The target is a thioredoxin-like fold domain-containing protein from the Patescibacteria group.

Target sequence: MIFFLPYIYIIIGHMVTLQVVTVPGCVECRRFEEWWKVNSAQFPNVKFEEINALEQKGQELVFKYSIFSSPGLIINGDLFSTGGVNTEKLAAKLKEL

Starting nanobody, numbered sequentially along the chain: QWQLVESGGGLVQAGGSLRLSCTASGFTLGGYTVGWYRQTAGNEREWVAWISTGGRSGYADSVKGRFTISRDNAKNTVYLQMNSLKPEDTAVYYCAAVKIGRGGSILDLYWGQGTPVTVSS

Co-folded model of the target and the binder:
């Protein structure tokens, strides 16, 4: 039973995962990374993981999610976007979760 | 003219085996990571397996232990050995060749035309 609802509910029930599959030297990946560095404080419930497409985990994600343009963004296990990132849509999606 | 062509599909009884081939012409497949996908009517393509340029591989849970992906760069070909086939494996099988490397946001991507596989019970 959740007893201290505001605190415990935030800690237990609102973690969002954001996995970002990147390629070394990718301009759109660097553009997203700069945006995330500036804006990530707005999303304290988001656990962020950057994954290099050239490594084994990255290869698995590229083929599992058909990520043929980088970066590939995966939110809570669902493909959100590939290629250039629409940061307004991303921020809206993360806020509603 | 460059293309990627699947072959080896057909009709097989449940429990049987098939070997699919994915052969490139007009380009060198050895520089590409290759994946196999499958698709039934009205559904999105489902990933099956991949093999890297260096020969590392991965499999969807639904085929682990039954399917084996391999490559023979001298023949410009990637294979999918499918054993212990089930009716659920019935689909059109496609290969895709993807160059993943440094720089750029867009990968070089080729798709085959597909080879049908039917597994009867």
């Amino acid at each position: 039973m959740i007893f201290f609802l505001p605190y415990i509910y935030i800690i237990i029930g609102h973690m969002v995962t954001l996995q970002v599959v990147t390629v070394p030297g990718c301009v759109e990946c660097r553009r997203f990374e700069e945006w995330w560095k500036v804006n990530s404080a707005q999303f304290p419930n988001v656990k962020f993981e950057e994954i290099n497409a050239l490594e084994q985990k990255g290869q698995e994600l590229v083929f599992k999610y058909s990520i043929f343009s980088s970066p590939g963004l995966i939110i809570n296990g669902d493909l959100f976007s590939t290629g250039g990132v629409n940061t307004e849509k991303l921020a809206a999606k993360l806020k509603e979760l | 003219q460059w293309q990627l062509v699947e072959s080896g599909g057909g009709l097989v009884q449940a429990g049987g085996s098939l070997r699919l081939s994915c052969t490139a012409s007009g380009f060198t497949l050895g520089g590409y990571t290759v994946g196999w996908y499958r698709q039934t009517a009205g559904n999105e393509r489902e990933w099956v397996a991949w093999i890297s340029t260096g020969g590392r591989s991965g499999y969807a849970d639904s085929v682990k232990g039954r399917f084996t992906i391999s490559r023979d760069n001298a023949k410009n070909t990637v294979y999918l050995q499918m054993n212990s086939l089930k009716p659920e494996d019935t689909a059109v099988y496609y290969c895709a060749a993807v160059k993943i490397g440094r720089g750029g946001s867009i990968l070089d991507l080729y798709w085959g035309q597909g080879t049908p596989v039917t597994v009867s019970s």

All structures here are computed rather than measured, so every effect on binding is a prediction.

Problem: The starting design has no reliably modeled position on the target, so its contacts are unknown. Is a variant with W50R in CDR2 and S105V in CDR3 predicted to be a better binder?

Solution: No, it is predicted to be a poorer one, and both mutations are dropped. One trades an aromatic ring for a positive charge, the other a small polar side chain for a branched nonpolar one. Placement remains uncertain, so contacts cannot explain the loss.

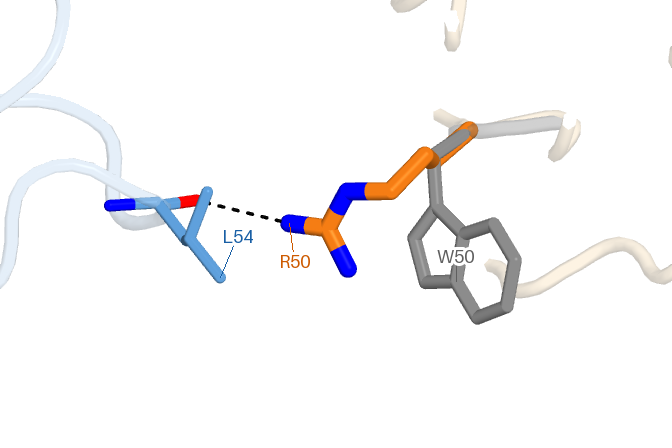
W50R near target L54, with the old binder laid onto the new pose, the old side chain in gray, the new one in orange and the target residue in blue. Each close-up shows one of several predicted models, with close polar atoms joined by dashes; a bond that most other predictions lack is treated as absent in the text.

Problem: G35F adds a large ring in CDR1, replacing a glycine with no established contacts. Does the modeled binder become less sticky toward the target?

Solution: Yes, it is predicted to be less sticky, and the starting design stays. There may be too little room for the ring, but no dependable complex is available to show it.

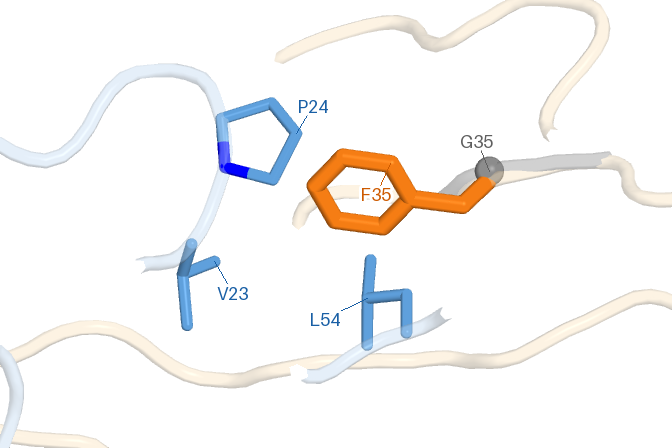
G35F with target V23, P24 and L54, the old binder laid onto the new pose.

Problem: Consider G104R, which replaces a CDR3 glycine whose contacts are also unknown. Does it raise, lower or preserve predicted binding?

Solution: It raises predicted binding, and this variant becomes the best design so far. The binder now has a credible position, although R104 only grazes target V23, C26 and S70. Such light contact hardly explains the gain; replacing a flexible glycine may help the loop hold a useful shape.

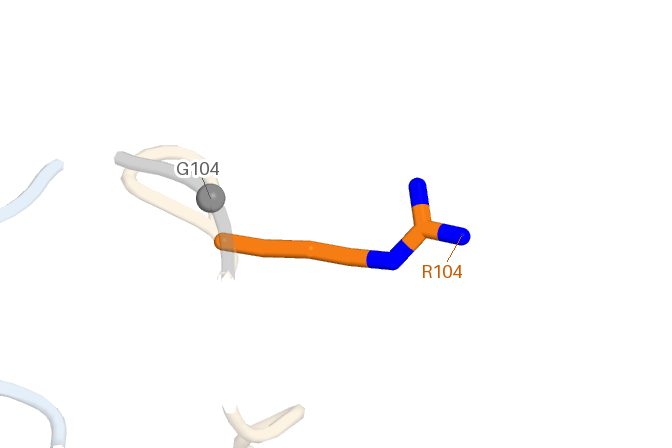
G104R, with no target residue close enough to be drawn.

Problem: In CDR2, S52 lightly touches target Q59. What is the net effect on binding when the best design so far receives S52V?

Solution: A net loss is predicted, so S52 stays. The complex becomes uncertain again. Valine is bulkier and lacks a hydroxyl, which may suit the space beside a polar glutamine less well.

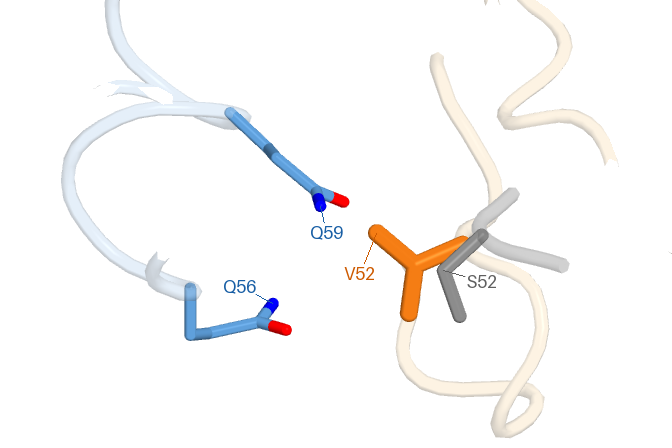
S52V with target Q56 and Q59.

Problem: In CDR3, R102 rests against target L54, while S105 makes backbone hydrogen bonds with target S70. Is a variant with R102S and S105P expected to bind less or more avidly?

Solution: Less avidly, by prediction, and neither mutation is kept. The binder loses its defined placement. Proline has no backbone NH to donate and could disrupt the pairing with target S70, while a short serine might not reach target L54. Either or both could be responsible.

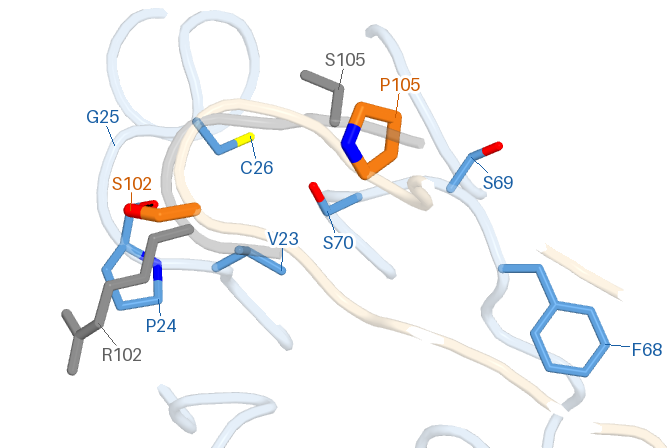
S105P and R102S with target V23, P24, G25, C26, F68, S69 and S70.

Problem: Binder W50 lies against target Q56, E60 and F63, and binder R104 skims target V23, C26 and S70. Do W50R and R104L together give a better binder than the best design so far?

Solution: No, the predicted binder is far poorer and is set aside. No trustworthy complex emerges. Losing tryptophan's broad face against the target helix is a plausible cause, and both variants containing W50R fare badly, but neither tests it alone.

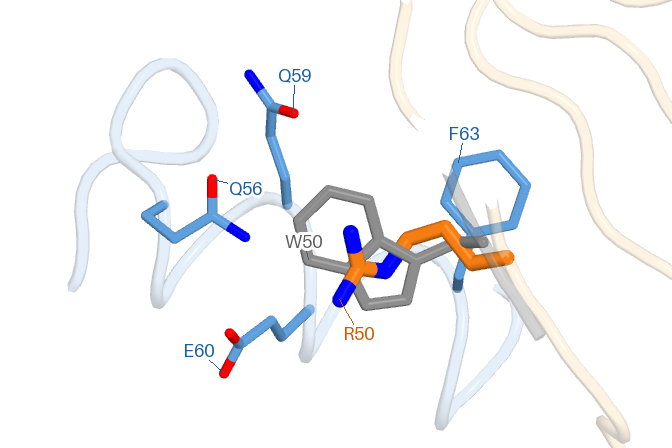
W50R with target Q56, Q59, E60 and F63.

Problem: V98 in CDR3 nestles against target F63 and F68. With V98I, does the binder become less sticky?

Solution: Yes, it is computed to be less sticky, and V98 remains. I98 still meets both rings, but binder R102 loses its packing against target L54. The extra carbon may shift the loop enough to cost a contact farther along it.

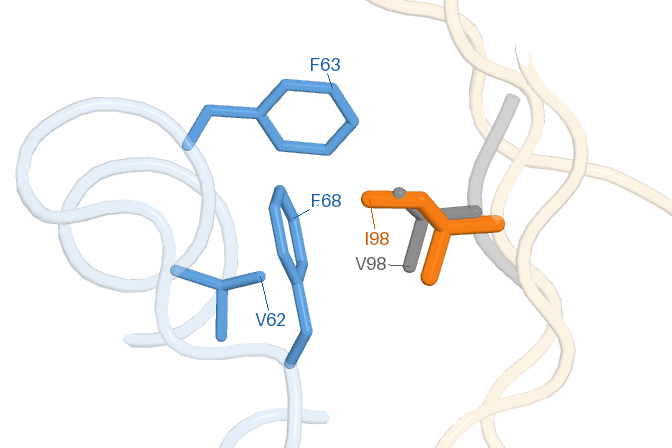
V98I with target V62, F63 and F68.

Problem: Consider R104S, which shortens the CDR3 side chain at the fringe of target V23, C26 and S70. Does it raise, lower or preserve binding?

Solution: It lowers predicted binding, so R104 stays. S104 brushes target V23, P24 and S70, and the contacts offer no clear explanation. Simply avoiding glycine seems insufficient; arginine's length, charge or backbone preferences may matter too.

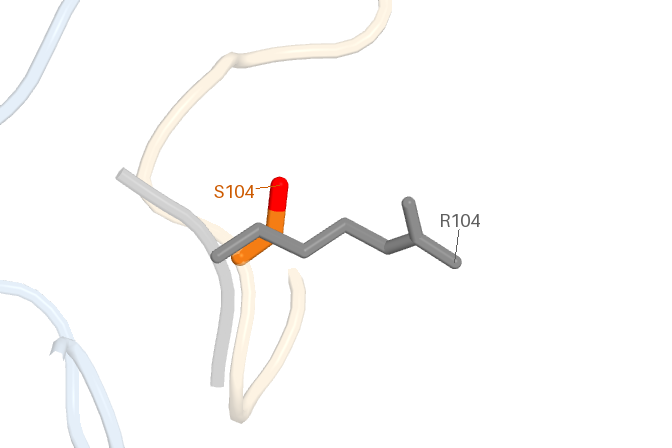
R104S, with no target residue near enough to be drawn.

Problem: R56 in CDR2 packs against target Q56 and hydrogen-bonds to it, while binder V98 contacts target F63 and F68. What is the net effect of R56H with V98W?

Solution: A large net loss in binding is predicted, and both mutations are discarded. The binder can no longer be placed reliably. Since even isoleucine is disfavored at 98, tryptophan may overcrowd the site, though the shorter histidine could also forfeit the bond to target Q56.

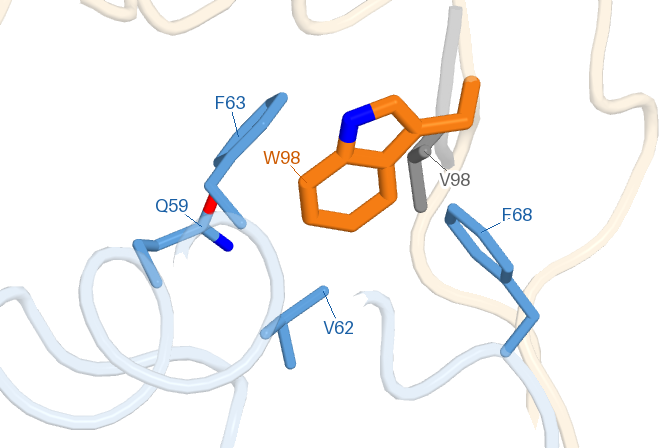
V98W with target Q59, V62, F63 and F68.

Problem: T33 in CDR1 hydrogen-bonds to target Q59 and leans on target F63. Does the T33S variant bind less or more avidly than the best design so far?

Solution: It is predicted to bind far more avidly, and T33S is carried forward. Serine keeps both contacts, and binder R104 gains a backbone hydrogen bond to target S70. Removing a methyl group while keeping the hydroxyl may let the binder settle more comfortably around target F63.

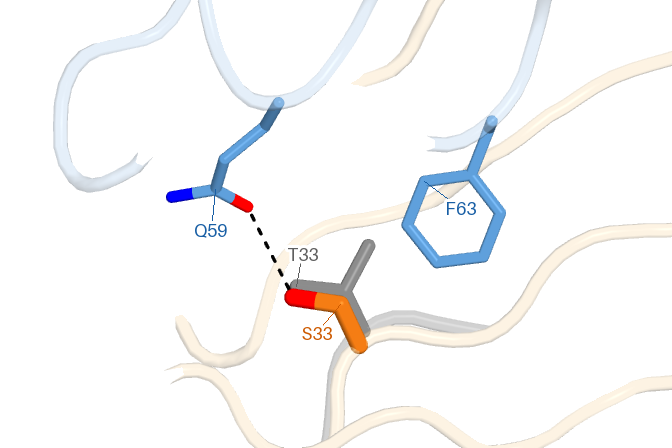
T33S with target Q59 and F63.

Problem: L107 in CDR3 packs against target F68, and their backbones share a hydrogen bond. Is the L107M version a better binder?

Solution: Yes, it is predicted to be better and becomes the best design so far. M107 retains both interactions and also reaches target V62 and I67, although binder R104 loses its backbone bond to target S70. Flexible, unbranched methionine may fit this hydrophobic patch better than leucine.

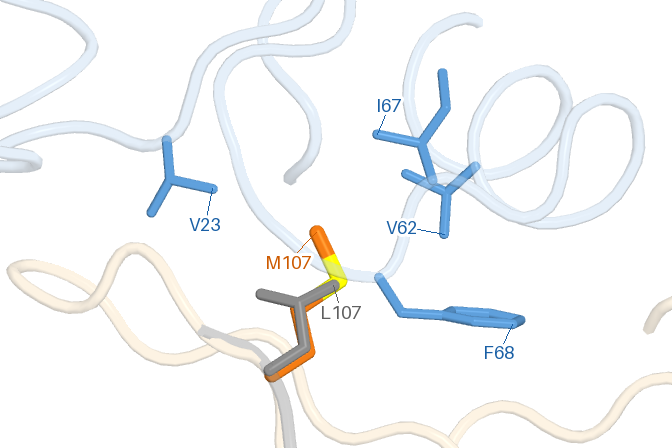
L107M with target V23, V62, I67 and F68.

Problem: G35 in CDR1 makes only glancing contact with target F63. With G35V, does the binder become less sticky?

Solution: Yes, the prediction is a less sticky binder, so glycine stays. V35 does pack against target F63, but binder S33 loses its hydrogen bond to target Q59, and binder Y37 and W50 lose their packing against target F63 and Q56, respectively. Added bulk probably props the surfaces apart, which would also fit the result for G35F.

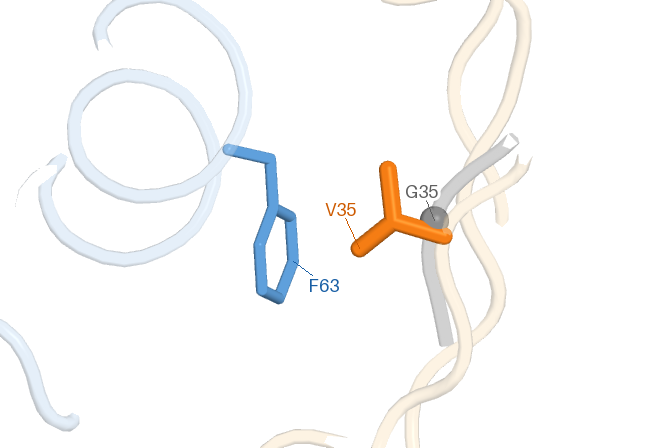
G35V with target F63.

Problem: Consider G101I with I106E, both in CDR3. G101 grazes target V23, and I106 brushes target F68 and S69. Does the pair raise, lower or preserve binding?

Solution: It raises predicted binding, and both mutations are kept. E106 forms a hydrogen bond to target S69, while I101 still only grazes target V23. The new bond is a tempting explanation, but this variant cannot separate the two mutations.

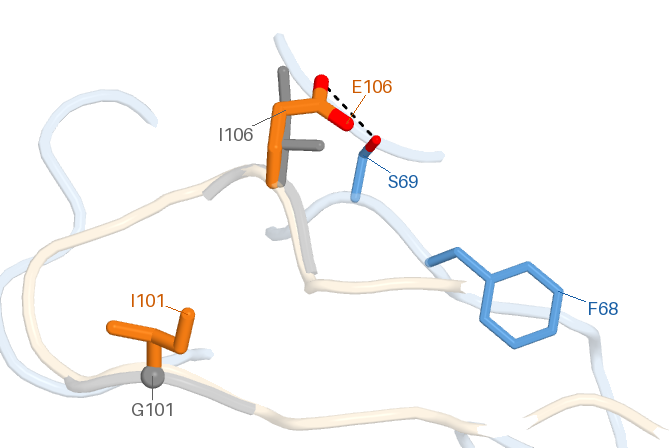
I106E and G101I with target F68 and S69.

Problem: V34 in CDR1 has only faint contact with target F63. What is the net effect of V34M on binding?

Solution: Essentially no net effect is predicted, and V34 is retained. M34 touches target F63 just as lightly. This side chain usually points into a nanobody's core, which may explain why the interface is indifferent.

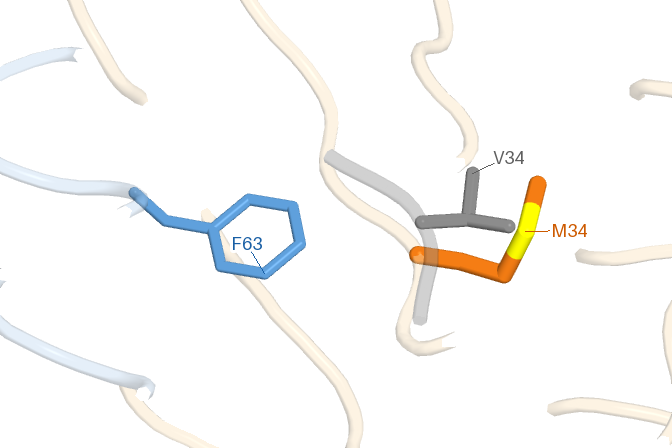
V34M with target F63.

Problem: Binder E106 hydrogen-bonds to target S69. Does the E106I variant, which restores isoleucine while keeping I101, bind less or more avidly than the best design so far?

Solution: It is expected to bind about equally avidly, so E106 stays. The hydrogen bond gives way to light contact with target F68 and S69 at no evident cost. This points to G101I as the source of the earlier gain, perhaps through stiffening the loop, since its contacts explain little.

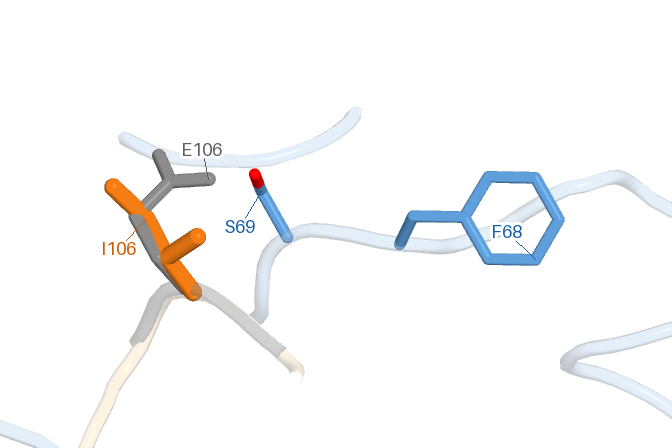
E106I with target F68 and S69.

Problem: Binder M107 lies against target V62, I67 and F68 and pairs with the backbone of that phenylalanine. Is the M107A version a better binder?

Solution: No, the two are predicted to be on par, and M107 remains. Alanine keeps the backbone bond and the packing with target F68. Binder I100 now packs against target V62 and binder E106 against target S69, which may offset the shorter reach. Methionine's advantage over leucine may therefore reflect shape more than size.

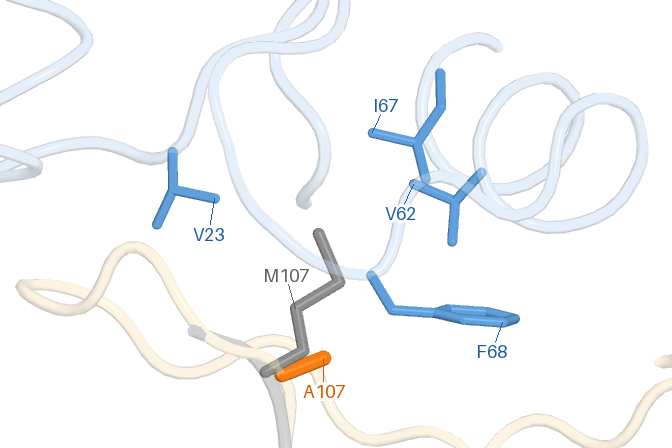
M107A with target V23, V62, I67 and F68.

The best design overall carries T33S, G101I, G104R, I106E and L107M. It is predicted to bind far better than the start, with a confidently modeled interface.

Final sequence: QWQLVESGGGLVQAGGSLRLSCTASGFTLGGYSVGWYRQTAGNEREWVAWISTGGRSGYADSVKGRFTISRDNAKNTVYLQMNSLKPEDTAVYYCAAVKIIRGRSEMDLYWGQGTPVTVSS

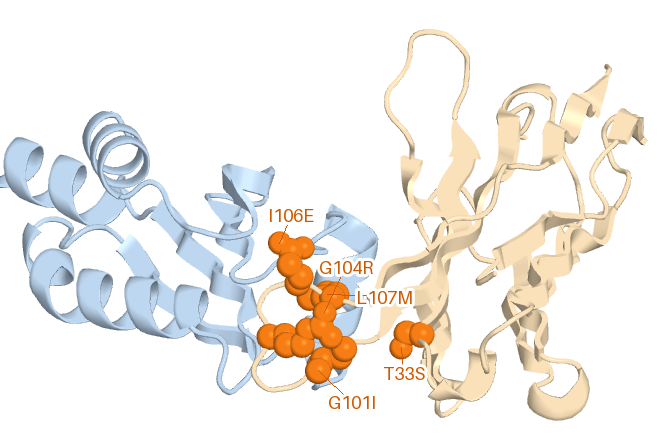
The whole final complex, with the target in pale blue, the binder in pale orange and the side chains that differ from the start as orange spheres.

The predictions favor a binder that surrounds target F63 and F68 with nonpolar surface without crowding them. Binder Y37, W47 and W50 meet the first ring, M107, L109 and W111 meet the second, and V98 touches both. Of these, the framework residues and L109 are supported only by their modeled contacts. Near target F63, small residues are favored on the binder: serine at 33, which also bonds to target Q59, glycine at 35 and valine at 98. Along the same target helix, the predictions favor keeping binder S52 and, less conclusively, W50 and R56.

In the modeled CDR3, binder G103, S105 and M107 pair backbone to backbone with target P24, S70 and F68, respectively, while binder I100 and R102 cover target L54. Arginine at 104 and probably isoleucine at 101 are favored despite little direct contact. Position 106 accepts glutamate or isoleucine, 107 methionine or alanine, and 34 in CDR1 valine or methionine. The predictions argue against extra bulk at binder positions 33, 35, 52 and 98 and, from paired mutations only, suggest caution with arginine at 50 and proline at 105.